The target is a bacterial DUF6883 domain-containing protein, possibly a single domain of it.

Target sequence: MLLENANKAIIDIRKLRDYCLSKSHPRGKHKANVFEKVINLEAKDANKLKVLLYKAVNNSDAKFLTKDNFGSRYQIDFQIENNNKIATIRSLWIVRNEDGIPRLITCYVL

Starting nanobody, numbered sequentially like the target: DVQLQASGGGSVQAGGSLRLSCVASQNVDKFIFVGWYRQVPGSQRERVALIAAEYISYAGSVEGRFTISRDNAKNSIYLQMNNLKPEDSAVYYCRAGGRNSYWGQGTQVTVSS

In silico complex, binder last:
Amino acid sequence: MLLENANKAIIDIRKLRDYCLSKSHPRGKHKANVFEKVINLEAKDANKLKVLLYKAVNNSDAKFLTKDNFGSRYQIDFQIENNNKIATIRSLWIVRNEDGIPRLITCYVL
Amino acid sequence: DVQLQASGGGSVQAGGSLRLSCVASQNVDKFIFVGWYRQVPGSQRERVALIAAEYISYAGSVEGRFTISRDNAKNSIYLQMNNLKPEDSAVYYCRAGGRNSYWGQGTQVTVSS
């Protein structure tokens, strides 16, 4: 089942460039190393990853994880190919109770 | 389950052109990526061209000669191959990926001198 309001999804590019794909971020560097090693995505590719995440949230079924006072959390897994390598990306989303709009929490290579 | 059907291969002289087609059993806009790969006997399949959302990439050996495109209304992916060379001879496969990835049947391209 697709997320409601997926076409309005918010993906903060800084979360990708400065966290998920940043090899210098204290908590994100392990994700960034895997992105680079497995499919050659780096911080400079943040815009490409954002566009792929936007396509994924609009076209892939979401798995409900949990709900709390702030919203409902979902998982969307999808495959991408880069440089003849293929990987599955796990993306985590929150749909906030107050507006029902999906927001990217994080993503990483499985 | 998704099915992909590739067609348009054949024999052509060097310098000629061919257009490959791949029809999907579902809307091609729903895939995260679509592309064309080729395989020469004794080698692994290699990427020829790929569309991933708005990003298009080509293998260096075909850049400037090949063009990948898609037509969402026809659920189709195309590879226009111009100025063909004998080294372009291979079995060509279309591929589409989302939660899973899928391969089309191969279509043979043979380029003679």

All structures and binding effects here are predictions drawn from modelled interfaces, not measurements.

## Variant 1: position 55

Carrying p.Tyr55Trp, the binder is predicted to bind far worse than the running best, which is still the starting design. Tyr55, in CDR2, rests against Lys48 and Val51 on a target helix and hydrogen-bonds to the Lys48 backbone. Tryptophan is bulkier and lacks the hydroxyl, but the variant yields no reliable pose, so the cause is uncertain.

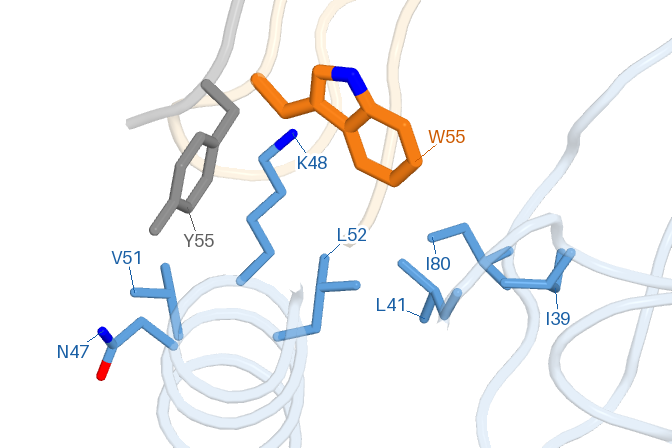
p.Tyr55Trp near target Lys48 and Val51, with the old side chain gray, the new one orange and target residues blue. These views use one predicted model apiece and draw its polar contacts as dashes; the text counts only contacts that most of the models share.

## Variant 2: position 29

Per the model, p.Asp29Tyr probably impairs recognition of the target. Asp29, in CDR1, engages target Lys55 through a salt bridge and a backbone hydrogen bond. Tyrosine replaces a small acid with a large neutral ring that may be hard to accommodate, although there is no dependable pose in which to check this.

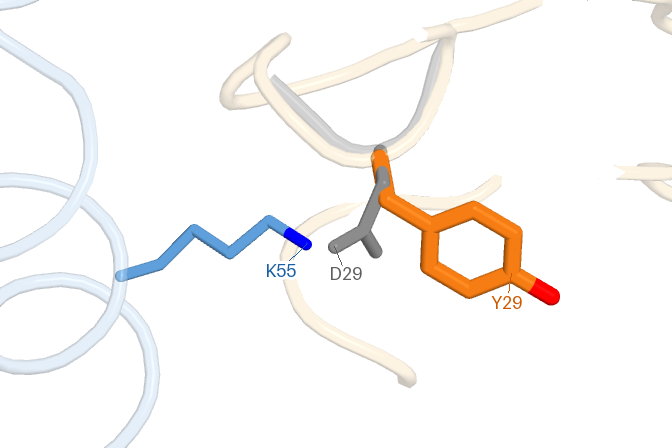
p.Asp29Tyr beside target Lys55.

## Variant 3: position 99

p.Arg99Leu leaves the nanobody a much weaker binder in the prediction. Arg99, in CDR3, only grazes the target strand at Asp77, Phe78 and Gln79, yet the leucine variant cannot be placed with confidence. Such light contact explains little, but losing a positive charge near the target's Asp77 may matter.

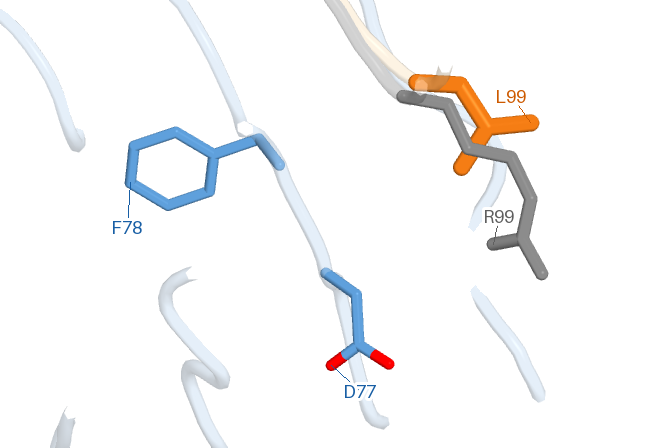
p.Arg99Leu near target Asp77 and Phe78, with the variant laid onto the earlier design's pose.

## Variant 4: positions 55 and 97

The modelled interaction between the target and the variant combining p.Tyr55Trp and p.Gly97Ala benefits greatly. Trp55 still lies against target Lys48 and Val51, without tyrosine's hydrogen bond. In CDR3, Ala97 brushes target Gln79, where glycine made no steady contact. Binder Phe31 gains a backbone hydrogen bond to target Lys55, while binder Glu54 leaves target Val51 and binder Ser101 loses its backbone hydrogen bond to Gln79.

Since Trp55 alone fared badly, Ala97 appears to matter, either by itself or with the tryptophan. Alanine permits fewer backbone conformations than glycine and may steady the loop. Both substitutions enter the running best.

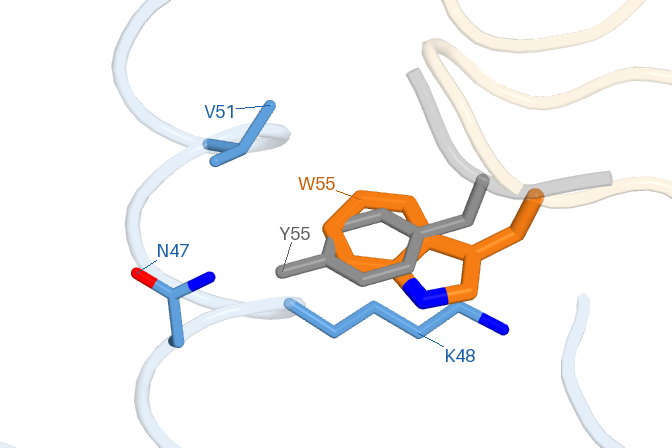
p.Tyr55Trp beside target Asn47, Lys48 and Val51.

## Variant 5: position 50

Grafting p.Leu50Phe onto the running best is expected to loosen its grip on the target sharply. Leu50, in CDR2, sits against target Glu81. A rigid aromatic ring may be too large for this spot, though the variant gives no trustworthy pose to confirm it.

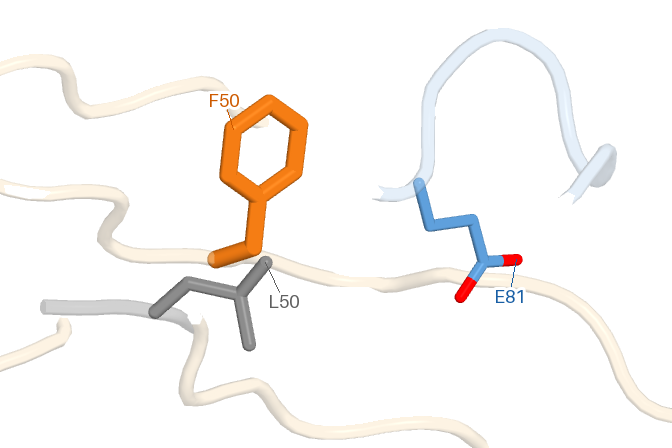
p.Leu50Phe beside target Glu81.

## Variant 6: position 98

Carrying p.Gly98Leu, the binder is predicted to bind better than the running best. Gly98, in CDR3, forms a backbone-to-backbone hydrogen bond with target Gln79. Leucine keeps that bond and extends a side chain to Asn59 on the target helix. Binder Lys30 also gains a backbone hydrogen bond to Asn59, and binder Arg99 settles against target Asp77. The leucine plausibly fills space that glycine leaves empty, letting one residue hold both strand and helix. It joins Trp55 and Ala97 in the running best.

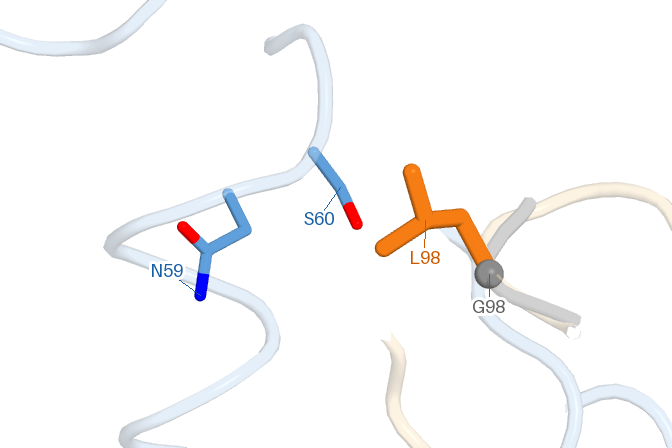
p.Gly98Leu beside target Asn59 and Ser60.

## Variant 7: position 30

Per the model, p.Lys30Ser probably leaves recognition of the target intact. Lys30, in CDR1, leans on target Asn59 and makes a backbone hydrogen bond to it. Serine keeps the contact without the bond, suggesting that neither this bond nor the long, charged side chain is essential. The running best retains Lys30.

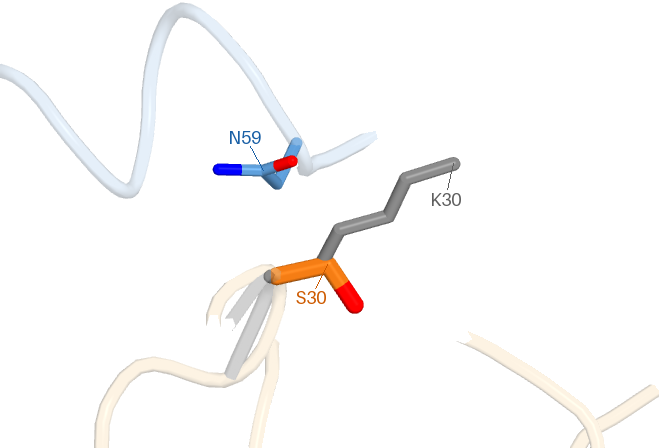
p.Lys30Ser beside target Asn59.

## Variant 8: position 29

p.Asp29Glu leaves the nanobody an equally good binder by prediction, and is not carried forward. Glutamate, one methylene longer than aspartate, preserves the backbone hydrogen bond to target Lys55 but loses the salt bridge. That ion pair may contribute little, as is common where water competes for the charges.

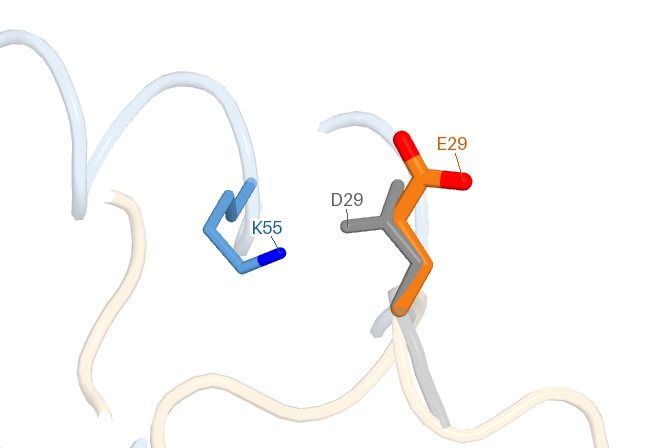
p.Asp29Glu beside target Lys55.

## Variant 9: positions 33 and 101

The computed interaction between the target and the variant combining p.Phe33Tyr and p.Ser101Glu suffers severely. In the running best, Phe33 of CDR1 covers target Gln79, Ile80, Glu81 and Ile86, while Ser101 of CDR3 hydrogen-bonds to Gln79. The variant has no reliable pose. An added hydroxyl could disturb the ring's fit, or an added acid could be unwelcome near the target's acidic strand. The two effects cannot be separated here.

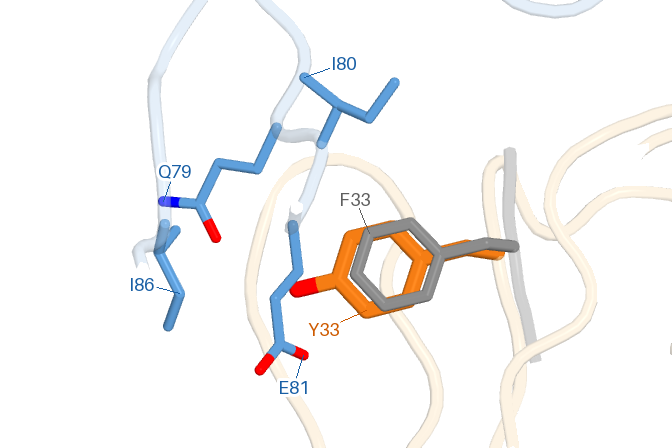
p.Phe33Tyr among target Gln79, Ile80, Glu81 and Ile86.

## Variant 10: position 50

Grafting p.Leu50Ile onto the running best leaves its predicted grip on the target unchanged. Isoleucine meets target Glu81 just as leucine does. Taken with the phenylalanine result, this suggests that the site accepts a medium aliphatic side chain with either branching pattern. Leu50 stays.

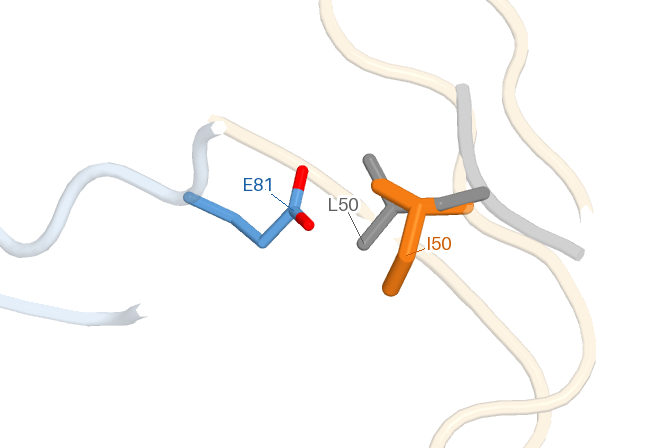
p.Leu50Ile beside target Glu81.

## Variant 11: position 33

Carrying p.Phe33Leu, the binder is expected to bind far worse than the running best. Leucine still touches target Ile80 and Glu81 but misses Gln79 and Ile86. Binder Phe31 loses its backbone hydrogen bond to target Lys55, binder Ile32 parts from target Leu52, and framework Arg70 comes close to the like-charged Lys55. New hydrogen bonds from binder Arg95 and Arg99 to Gln79 do not compensate. The broad, flat ring seems to support the seating of its neighbours as well as covering the strands itself.

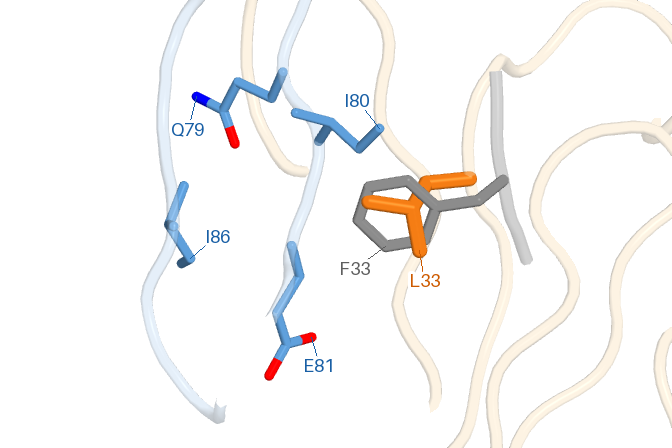
p.Phe33Leu among target Gln79, Ile80, Glu81 and Ile86.

## Variant 12: position 55

Per the model, the reversion p.Trp55Tyr probably leaves recognition of the target intact. Tyrosine keeps the contact with target Lys48 and gives up the one with Val51. With Ala97 and Leu98 present, either ring appears adequate, so tryptophan's extra surface adds little. The running best keeps Trp55.

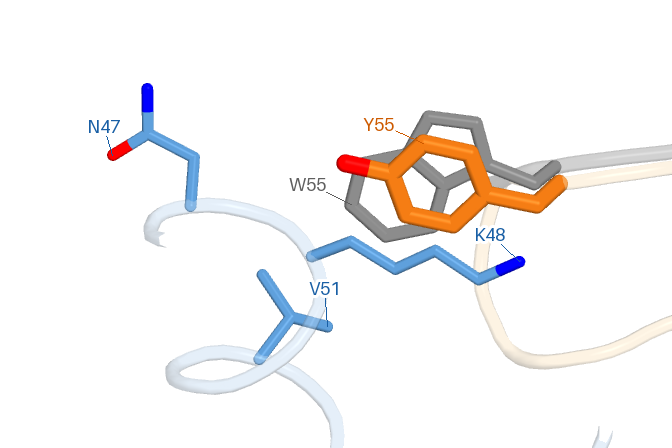
p.Trp55Tyr beside target Asn47, Lys48 and Val51.

## Variant 13: positions 31 and 32

Together, p.Phe31Asp and p.Ile32Leu leave the nanobody a far weaker binder in the model. In CDR1, Phe31 makes a backbone hydrogen bond to target Lys55, and Ile32 nestles among target Leu52, Lys55, Ala56 and Phe78. No credible pose emerges for the variant. Exchanging a ring for an acid might unsettle the loop, or leucine might fit this largely hydrophobic patch poorly, but neither substitution can be singled out.

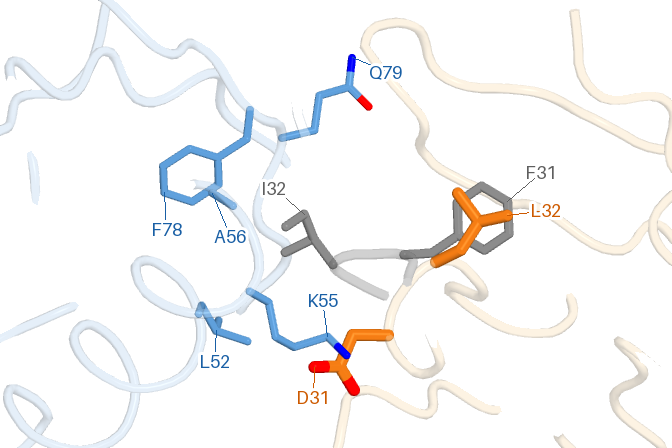
p.Ile32Leu and p.Phe31Asp near target Leu52, Lys55, Ala56, Phe78 and Gln79, with the variant laid onto the earlier design's pose.

## Variant 14: position 99

The predicted interaction between the target and the p.Arg99Phe variant suffers heavily. Phenylalanine lies against target Asp77, as arginine does, and even adds a backbone hydrogen bond to target Gln79, so the contacts do not explain the loss. Both leucine and phenylalanine fare badly here, which suggests that the nearby carboxylate prefers a positive, polar neighbour.

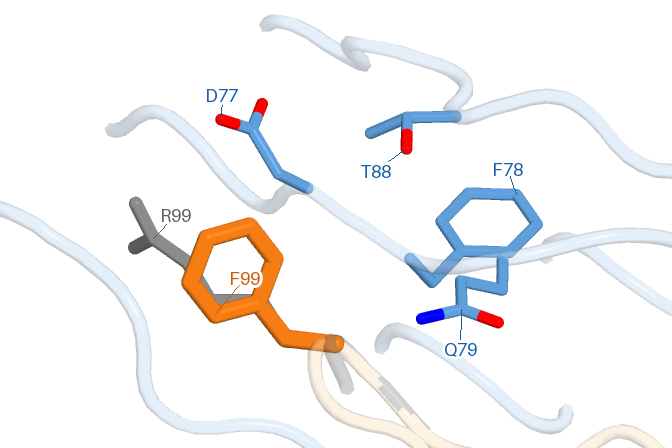
p.Arg99Phe near target Asp77, Phe78, Gln79 and Thr88.

## Variant 15: position 97

Grafting the reversion p.Ala97Gly onto the running best greatly loosens its modelled grip on the target. The faint contact with target Gln79 disappears, the pose shifts, and binder Asp29 loses its salt bridge to target Lys55. That bridge was dispensable in the Glu29 variant, so it is unlikely to be the main cause. This variant isolates Ala97, whose methyl group probably acts by shaping CDR3 more than by touching the target.

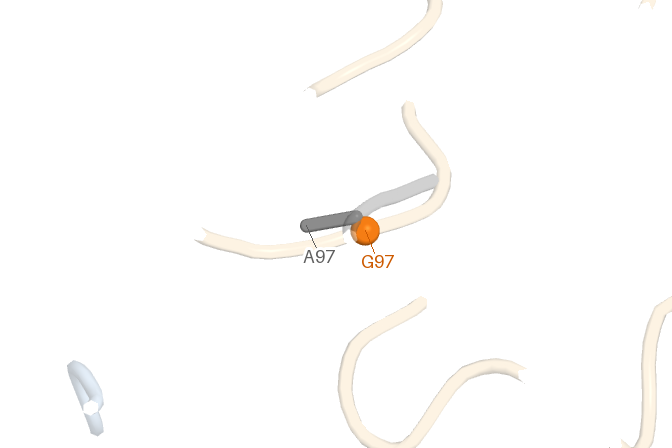
p.Ala97Gly with the old binder laid onto the new pose, and no target residue close enough to be drawn.

## Variant 16: position 100

Carrying p.Asn100Leu, the binder is predicted to bind like the running best. Asparagine and leucine both merely skim target Gln79 from CDR3. The position seems peripheral, so extra hydrophobicity finds little to bury against. Asn100 remains.

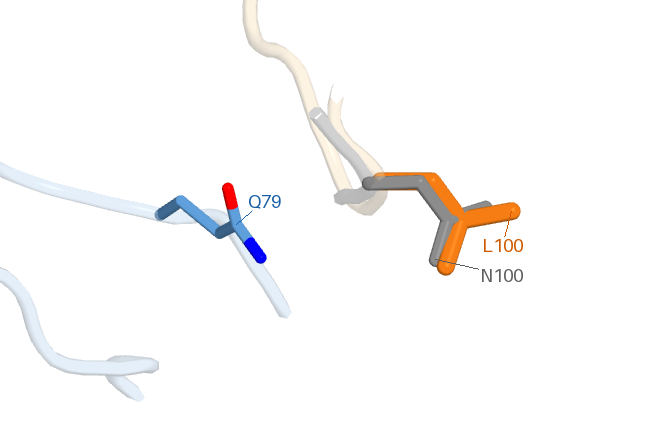
p.Asn100Leu beside target Gln79.

## Variant 17: positions 30 and 55

Per the model, combining p.Lys30Ser and p.Trp55Tyr probably preserves recognition of the target. Ser30 touches target Asn59 without the backbone hydrogen bond, and Tyr55 keeps target Lys48 but not Val51, just as each does alone. Binder Arg99 gains a salt bridge to target Asp77, consistent with a role for its charge, though there is no net improvement. Neither substitution is adopted.

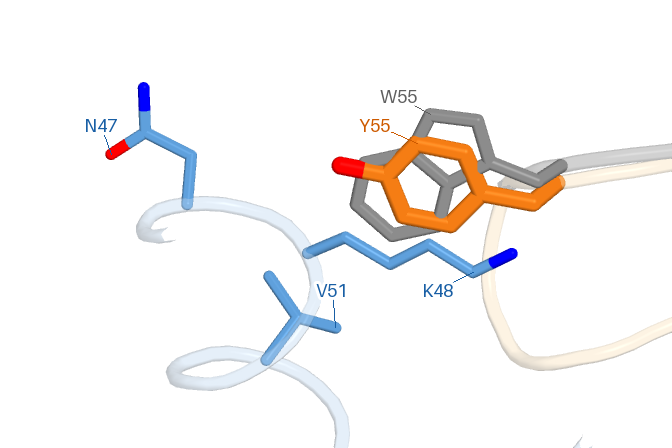
p.Trp55Tyr beside target Asn47, Lys48 and Val51.

## Variant 18: positions 29 and 32

The pair p.Asp29Ser and p.Ile32Met leaves the nanobody an equally good binder in the prediction. Ser29 keeps the backbone hydrogen bond to target Lys55 without a salt bridge, and flexible Met32 reproduces isoleucine's contacts with target Leu52, Lys55, Ala56 and Phe78. Binder Lys30 and Phe31 lose their backbone hydrogen bonds. Meanwhile binder Ala97 presses closer to target Gln79, and binder Arg99 gains a salt bridge to target Asp77 and a backbone hydrogen bond to Gln79. These changes may offset one another, and the running best stands.

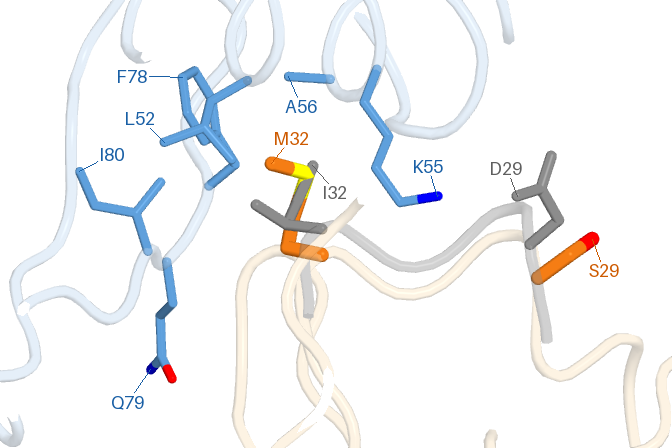
p.Ile32Met and p.Asp29Ser near target Leu52, Lys55, Ala56, Phe78, Gln79 and Ile80.

## The resulting design

The best design overall is variant 6, carrying p.Tyr55Trp, p.Gly97Ala and p.Gly98Leu. It is predicted to bind far better than the starting nanobody, and its interface is modelled with confidence.

Final sequence: DVQLQASGGGSVQAGGSLRLSCVASQNVDKFIFVGWYRQVPGSQRERVALIAAEWISYAGSVEGRFTISRDNAKNSIYLQMNNLKPEDSAVYYCRAALRNSYWGQGTQVTVSS

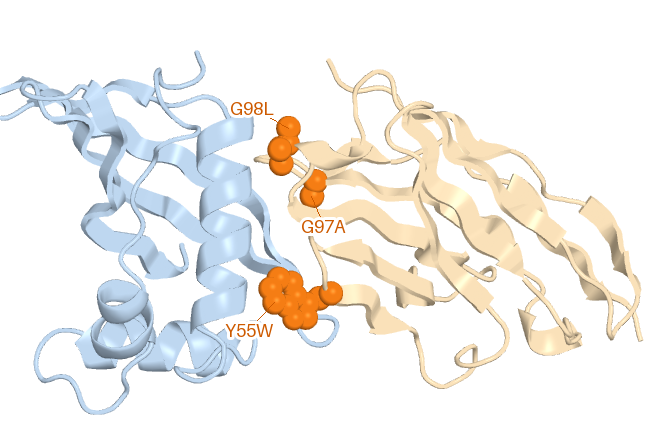
The whole final complex, with the target pale blue, the binder pale orange and the side chains that differ from the start as orange spheres.

The predictions favor a binder that spans the target's helix from Lys48 to Asn59 and its strand from Asp77 to Glu81. In CDR1, they favor phenylalanine at 33 over the strands and a hydrophobic residue at 32, either isoleucine or, as tested alongside Ser29, methionine. Position 29 needs no salt bridge, and modest polar residues preserve its backbone bond to target Lys55.

In CDR3, the predictions favor alanine at 97, leucine at 98 to reach target Asn59 while bonding to the Gln79 backbone, and arginine at 99 beside target Asp77. In CDR2, leucine or isoleucine suits position 50, and tryptophan or tyrosine suits 55 once Ala97 and Leu98 are present. Framework Arg47 also forms a salt bridge with target Glu81 and touches target Asn84, though no variant tests it. Binder positions 30 and 100 tolerate the changes tried.

The predictions argue against large rings at binder positions 29 and 50, leucine at 33, glycine at 97 or 98, and hydrophobic replacements for Arg99. They also disfavor Tyr33 with Glu101 and Asp31 with Leu32, although these are judged only as pairs.